The target is a bacterial DUF1971 domain-containing protein: MLKALPDNLVAYKRTPEFTKTSIPQGLLHSHSTKAEVWGKIVVLAGELTYRILEPTIEEILLTPTQFGIVEPTIHHEVVPYRGVCFYVEFYRDPLPHR

The starting antibody Fv, its heavy (HC) and light (LC) chains each numbered sequentially, is: VH: QVQLVQSGAEVKKPGSSVKVSCKASGGNLYKLAVSWVRQAPGQGLEWMGGIIQFLESINYAQKFQGRVTITADESSAYMELSSLRSEDTAVYYCATNDASLNSHVFAYWGQGTLVTVSS VL: DIQMTQSPSTLSASVGDRVTITCRASQNIKDLLAWYQQKPGKAPNLLIYKASSLQTGVPSRFSGSGSGTEFTLTISSLQPDDLATYYCQQSKSLGTFGQGTKVEVK

Co-folded model of the target and the binder:
Amino acid sequence: MLKALPDNLVAYKRTPEFTKTSIPQGLLHSHSTKAEVWGKIVVLAGELTYRILEPTIEEILLTPTQFGIVEPTIHHEVVPYRGVCFYVEFYRDPLPHR
Amino acid sequence: QVQLVQSGAEVKKPGSSVKVSCKASGGNLYKLAVSWVRQAPGQGLEWMGGIIQFLESINYAQKFQGRVTITADESSAYMELSSLRSEDTAVYYCATNDASLNSHVFAYWGQGTLVTVSS
Amino acid sequence: DIQMTQSPSTLSASVGDRVTITCRASQNIKDLLAWYQQKPGKAPNLLIYKASSLQTGVPSRFSGSGSGTEFTLTISSLQPDDLATYYCQQSKSLGTFGQGTKVEVK
């Protein structure tokens, strides 16, 4: 997993905060973001496993001090633990590549 | 509770494109997974791709990658298939999950749109 | 890719018979399997999700079982209204369908 978002990206959209009981089913099973769309998974409380499924399986434990970076088009899923509270913030290049 | 109504049948020539629409009533599509599934005459069901708008998620089956484009707004979803061939003759369905179900489970289906590709 | 294989491809049965359709996944999909019924000229209809949970409005004579790679749809007593083609579909990753099982009257 990358340690930081590329510097040219700006946030343009944010989900509501999710808990284990309110997390959308689309996050629990393999999915990917659109081309050119990056995600930042921000944990406010508790823990969340972020599972990157390609090219090989990589799992990162996300906590209030460890956010996740979602690269465009990469298949991934999450596994929420009891007591987690998190949201996803979406980023893109405001000046798309020419 | 969501009802899906699709656009009417189309006849297309090889090499052209088709855009099928899927309009929702009784709810909106923003938080639902919307998938497109086709069925050639006498054949089985074939998943083509799907979109989940609020998650910025779009996925295509490898077979259709490069030829299919799926878009949506809160009331409608669209599937465009380009470079049509005779083997693309099929009924095209849109389908959604229930918000309480896995995004890959198709609880609600449109009536289908027959697309015929003939020279 | 997760491949789904149904058997049999065609099944002939009498009203009142117990009907069993099998679905096999190429890899472990836990309980993430759905079953659909499709009558001629109509869209598919969801019967079962999560391997064994009945969708609202589905008659109790339909049941599903299995986990991992092997799954079964059972109709305990076949009714005339059950004559259709049945599809399994894995719901773990994207949406792969089995090839279908056509149930016919003997």

Every structure and outcome here is a computed prediction, with no experiment behind it.

Q: Is HC Tyr30Glu + HC His104Leu + HC Phe106Leu good or bad news for binding?

A: Bad news: predicted binding falls below that of the starting design, our baseline. There, HC Tyr30 lies against target Lys13 and hydrogen-bonds to it, HC His104 bonds to the backbone of target Ser30, and HC Phe106 makes no lasting contact. The mutant cannot be placed reliably, and no single mutation can be blamed.

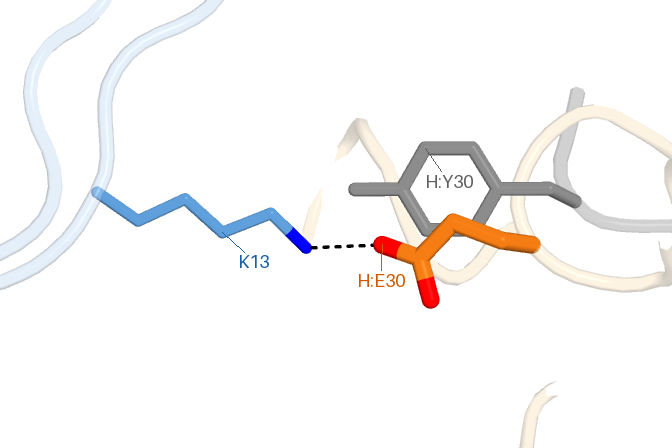
HC Tyr30Glu beside target Lys13, with the old side chain gray, the new one orange and the target blue. Only one of the repeated predictions is pictured each time, with dashes for its possible hydrogen bonds; the text counts only contacts that most of the models share.

Q: Does HC Leu55Tyr + HC Ser100Asp help or harm?

A: It harms predicted binding badly. HC Leu55 nestles against target Gly26 and Leu27, while HC Ser100 only grazes target Gln25. Tyrosine may be too bulky here, but without a dependable pose that remains a guess.

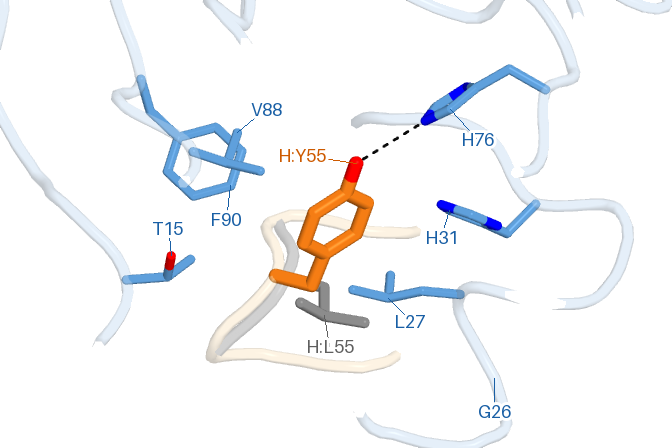
HC Leu55Tyr near target Gly26, Leu27 and Phe90.

Q: Is HC Leu55Arg + LC Leu32Ala better or worse than the baseline?

A: Far worse in the prediction, with no settled pose. Arginine puts a charge where leucine meets target Gly26 and Leu27, and alanine shortens a side chain resting on target His29. Either could cost nonpolar packing.

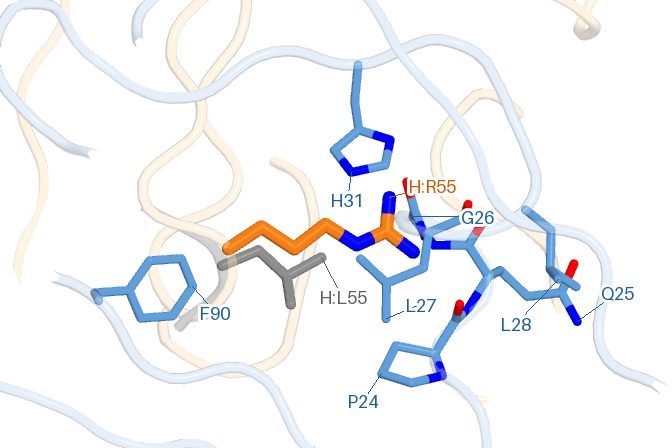
HC Leu55Arg, overlaid on the baseline pose, near target Gly26 and Leu27.

Q: Is HC Gln53Asp + HC Glu56Phe predicted to strengthen or weaken binding?

A: To weaken it greatly, leaving the pose uncertain. HC Gln53 bonds to target Lys13 through its own backbone. HC Glu56 forms salt bridges with target Lys13 and Lys34, hydrogen-bonds to target Tyr12 and lies against target Val37 and Phe90. Phenylalanine cannot pair with those lysines, which is a likely cause.

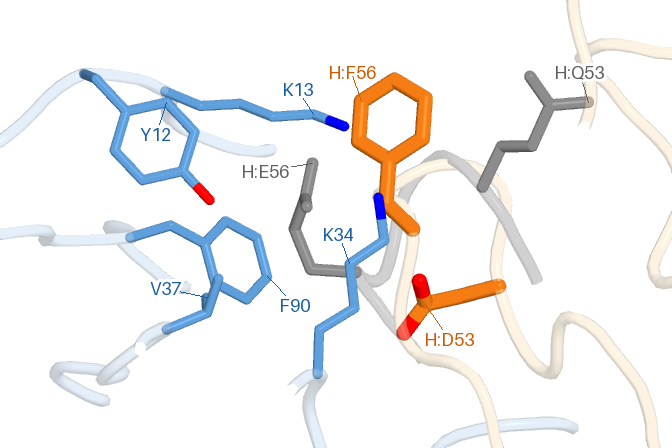
HC Gln53Asp + HC Glu56Phe, overlaid on the baseline pose, near target Tyr12, Lys13 and Lys34.

Q: Should HC Ser103Thr + LC Lys92Tyr bind more tightly or more loosely?

A: Much more tightly, by prediction, and this becomes the baseline. LC Tyr92 settles against target His29, which lysine only brushed, plausibly because one ring suits another. HC Thr103 stays peripheral. Elsewhere, HC Phe54 gains target Pro16 and HC His104 gains target Gln25 and Gly26, although hydrogen bonds to target Ser32 and His75 disappear. Neither mutation alone can claim the gain.

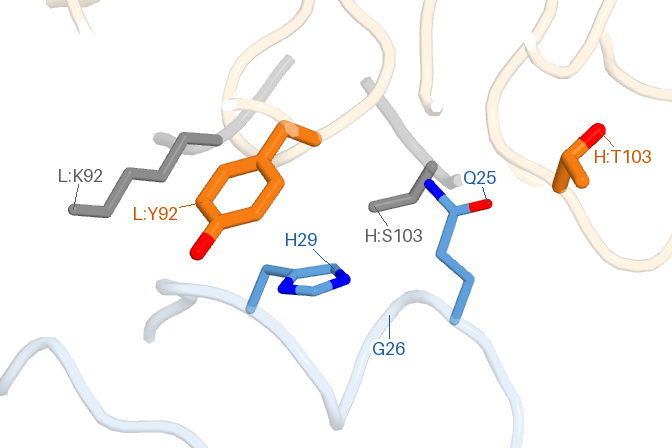
HC Ser103Thr + LC Lys92Tyr with target Gln25, Gly26 and His29.

Q: Does HC Leu55Val + LC Ser91Val + LC Tyr92Phe push affinity up or down?

A: Far down, as modelled. HC Val55 keeps target Phe18 and Leu27 but loses target Pro24 and Gly26, suggesting that it is too short. LC Val91 loses a backbone hydrogen bond to target Gln25, though HC Thr103 gains a bond to that residue. LC Phe92 still rests on target His29.

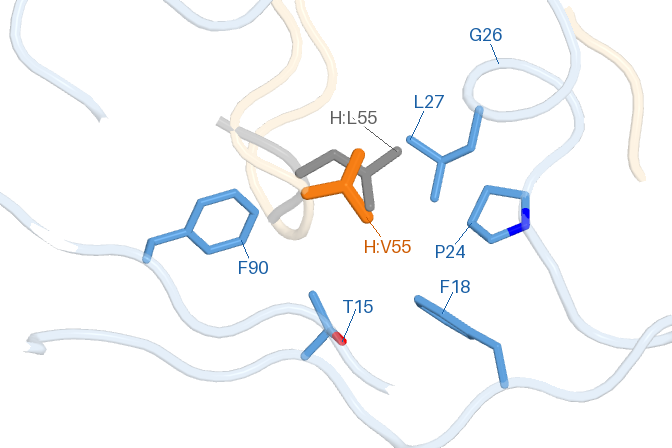
HC Leu55Val among target Phe18, Pro24, Gly26 and Leu27.

Q: What news does HC Thr103Lys + LC Leu32Pro + LC Tyr92Asn bring?

A: Predicted binding suffers. HC Lys103 makes no stable contact, and LC Pro32 gives up leucine's packing on target His29. LC Asn92 still meets that histidine, and both its backbone and LC Asp31 add hydrogen bonds there. These apparently do not make up for the leucine and the aromatic ring.

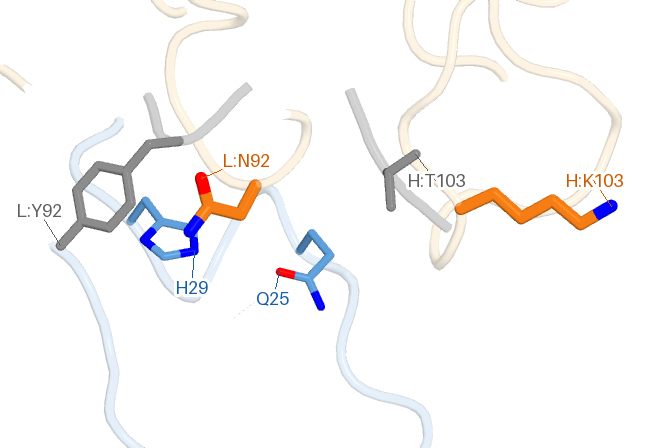
HC Thr103Lys + LC Tyr92Asn with target Gln25 and His29.

Q: Plainly, does HC His104Leu + LC Lys30Asp + LC Ser93Thr help or harm?

A: It helps predicted binding, and all three mutations carry forward. HC Leu104 stays against target Gln25 while giving up histidine's bond to the backbone of target Gly26, and LC Asp30 remains marginal. LC Thr93 now presses on target His29 and Ser30, so its extra methyl group may contribute.

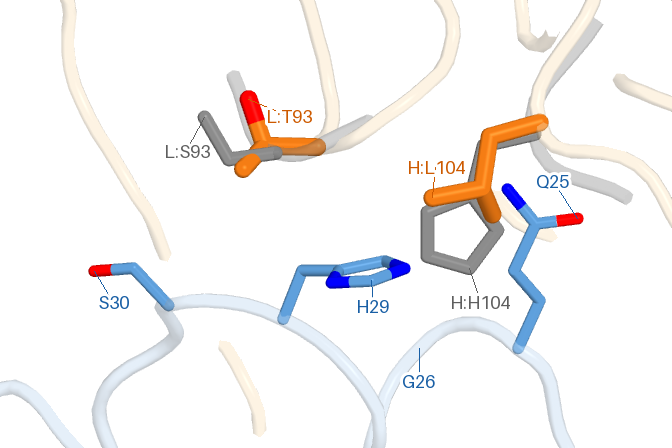
HC His104Leu + LC Ser93Thr with target Gln25, Gly26, His29 and Ser30.

Q: How does HC Ser57Asn + HC Leu104Phe + LC Leu32Tyr compare with the baseline?

A: It is predicted to be far worse. The new rings add contact around target Gln25, Gly26 and His29, and HC Asn57 touches only lightly, as serine did. HC Asn59 loses its bond to the backbone of target Ser32, but the contacts hardly explain so large a drop.

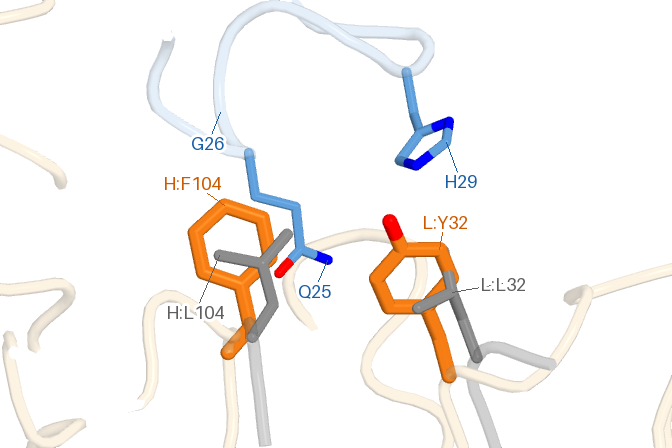
HC Leu104Phe + LC Leu32Tyr with target Gln25, Gly26 and His29.

Q: Is HC Ile58Gln + HC Asn102Leu expected to strengthen or weaken binding?

A: It is expected to weaken it. HC Gln58 preserves isoleucine's backbone bonds to target Ser32 and its packing on target Lys34, while HC position 102 stays on the fringe. HC Phe54 slips off target Pro16, so the cost may be indirect.

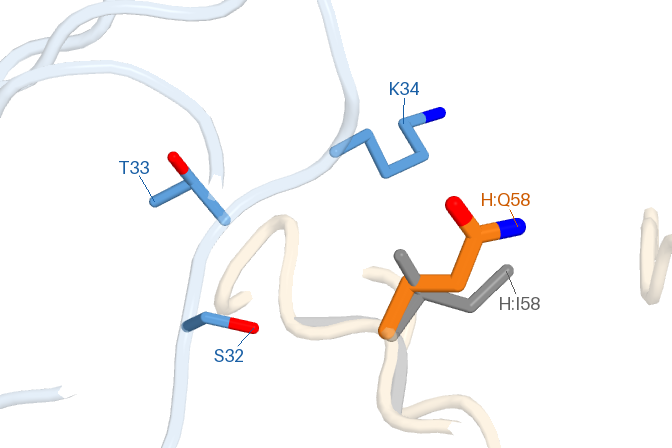
HC Ile58Gln beside target Ser32, Thr33 and Lys34.

Q: Would HC Phe54Ile + HC Glu56Gln + HC Ser57Pro hold the target more tightly or more loosely?

A: Far more loosely, by prediction, with no trustworthy pose. Isoleucine removes the ring lying on target Pro16, Phe18 and Pro24, glutamine removes the charge between target Lys13 and Lys34, and proline constrains the backbone. Any of these could unseat this loop, CDR-H2.

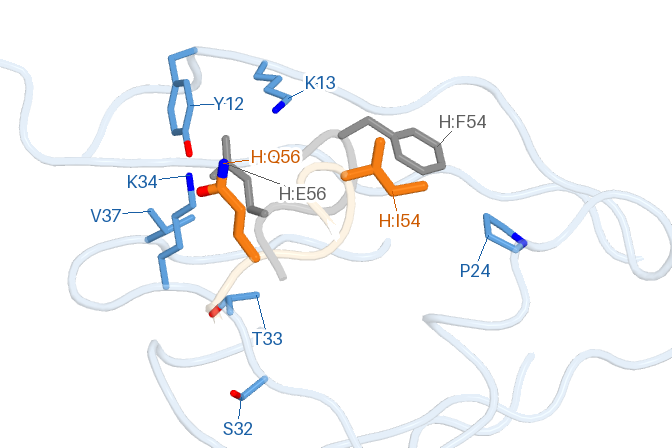
HC Phe54Ile + HC Glu56Gln, overlaid on the baseline pose, near target Lys13, Pro24 and Lys34.

Q: Which way does HC Phe54Lys + LC Asp30Thr move affinity?

A: Sharply down in the prediction, and no clear pose emerges. LC Asp30 only skims target His29, so the likelier cause is lysine's charge facing the nonpolar patch of target Pro16, Phe18 and Pro24.

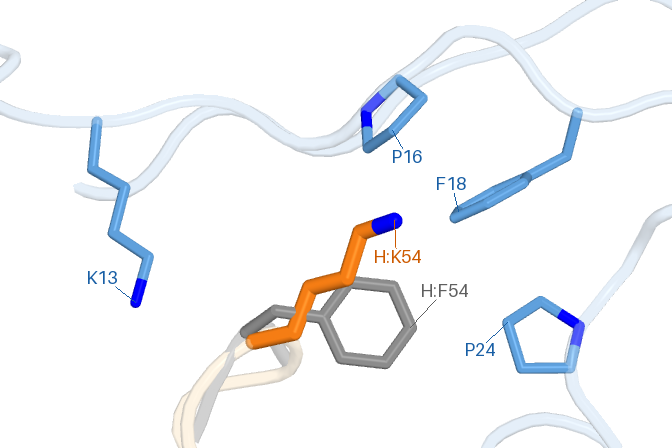
HC Phe54Lys, overlaid on the baseline pose, near target Pro16, Phe18 and Pro24.

Q: Is HC Tyr30Asp + HC Asn59Glu good or bad news?

A: Good news: predicted binding rises, and this becomes the baseline. HC Glu59 keeps asparagine's hydrogen bonds to target Ser32 and adds one to target His75, probably helped by its longer reach. HC Gln53 gains a bond to target Lys34, and HC Ser57 one to the backbone of target Ser32. HC Asp30 gives up tyrosine's hold on target Lys13, which seems dispensable here.

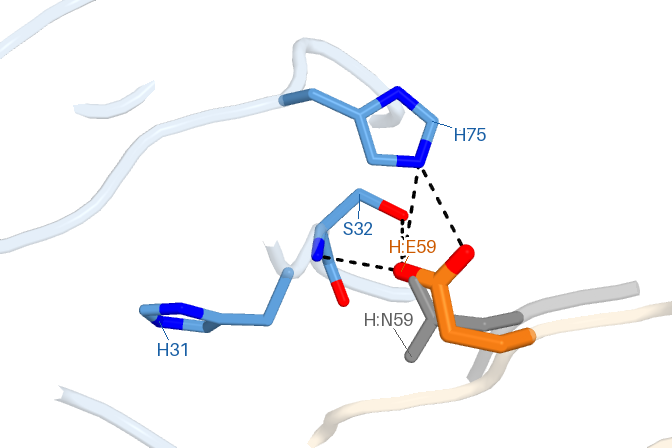
HC Asn59Glu with target His31, Ser32 and His75.

Q: Does HC Phe54Glu + LC Tyr92Gly help or harm?

A: It harms predicted binding. HC Glu54 merely skirts the nonpolar patch that phenylalanine covered, and LC Gly92 loses tyrosine's packing and hydrogen bond with target His29. LC Thr93 moves against that histidine, apparently too little to replace the rings.

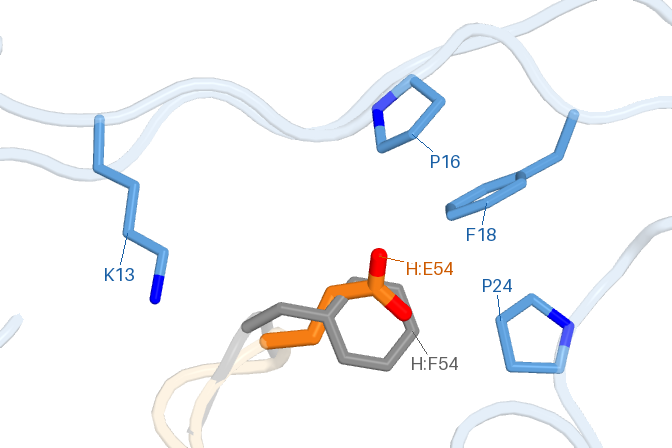
HC Phe54Glu with target Lys13, Pro16, Phe18 and Pro24.

Q: Is HC Glu59Asn + HC Asn102Ile better or worse than the baseline?

A: Worse, as computed. HC Asn59 holds target Ser32 but releases target His75, and the recently gained bonds from HC Gln53 and HC Ser57 vanish. That supports a role for glutamate, although HC Ile102 also forfeits a hydrogen bond to the backbone of target Gln25.

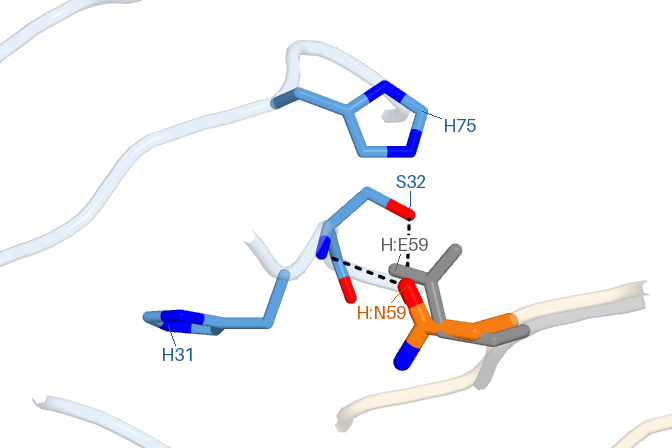
HC Glu59Asn with target His31, Ser32 and His75.

Q: Is HC Phe54Trp + LC Leu32Ser predicted to strengthen or weaken binding?

A: To weaken it greatly. HC Trp54 keeps target Phe18 and Pro24 but trades target Pro16 for Thr15, while neighbouring HC Leu55 leaves target Pro24 and meets target His31. The larger ring may disturb their shared fit. LC Ser32 gains a hydrogen bond to target Gln25, but its effect cannot be separated out.

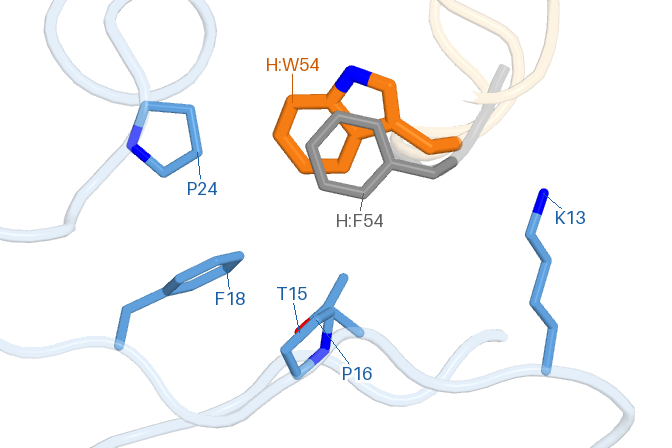
HC Phe54Trp among target Thr15, Pro16, Phe18 and Pro24.

Q: Should HC Lys31Arg + LC Tyr92Phe bind more tightly or more loosely?

A: Neither: predicted binding is about the same, and the baseline stays. HC Arg31 leans on target Pro16, which lysine only grazed. LC Phe92 loses the hydrogen bond to target His29 but keeps the packing, suggesting that the ring matters more than the hydroxyl, unless the two mutations offset each other.

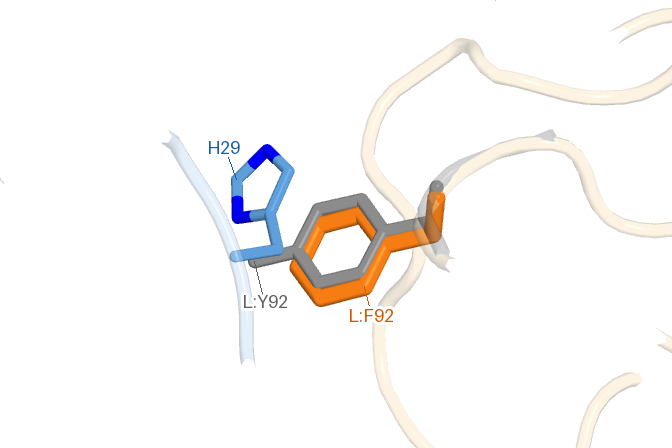
LC Tyr92Phe beside target His29.

The best design carries HC Tyr30Asp + HC Asn59Glu + HC Ser103Thr + HC His104Leu + LC Lys30Asp + LC Lys92Tyr + LC Ser93Thr. Its interface is modelled with confidence, and it is predicted to bind far better than the start: VH: QVQLVQSGAEVKKPGSSVKVSCKASGGNLDKLAVSWVRQAPGQGLEWMGGIIQFLESIEYAQKFQGRVTITADESSAYMELSSLRSEDTAVYYCATNDASLNTLVFAYWGQGTLVTVSS VL: DIQMTQSPSTLSASVGDRVTITCRASQNIDDLLAWYQQKPGKAPNLLIYKASSLQTGVPSRFSGSGSGTEFTLTISSLQPDDLATYYCQQSYTLGTFGQGTKVEVK

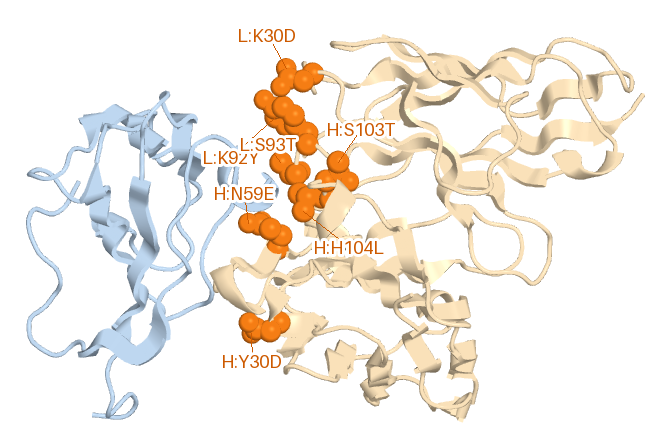
The final complex, with the target pale blue, the binder pale orange and the mutated side chains as orange spheres.

The predictions favor a binder anchored by CDR-H2. HC Phe54 and HC Leu55 supply nonpolar side chains sized for the patch around target Pro16, Phe18, Pro24 and Leu27. HC Glu56 sets a negative charge between target Lys13 and Lys34, the backbone of HC Ile58 pairs with target Ser32, and HC Glu59 spans target Ser32 and His75. Beyond that loop, they favor an aromatic ring at LC position 92 against target His29, with HC Asn102 hydrogen-bonding to target Gln25 and HC Leu104 resting against it.

They disfavor charge or a change of size at HC positions 54 and 55, loss of the acid at HC position 56, and loss of the ring at LC position 92. Every mutant replacing LC Leu32 also fares worse. Because the mutations always come in groups, each of these preferences is an inference.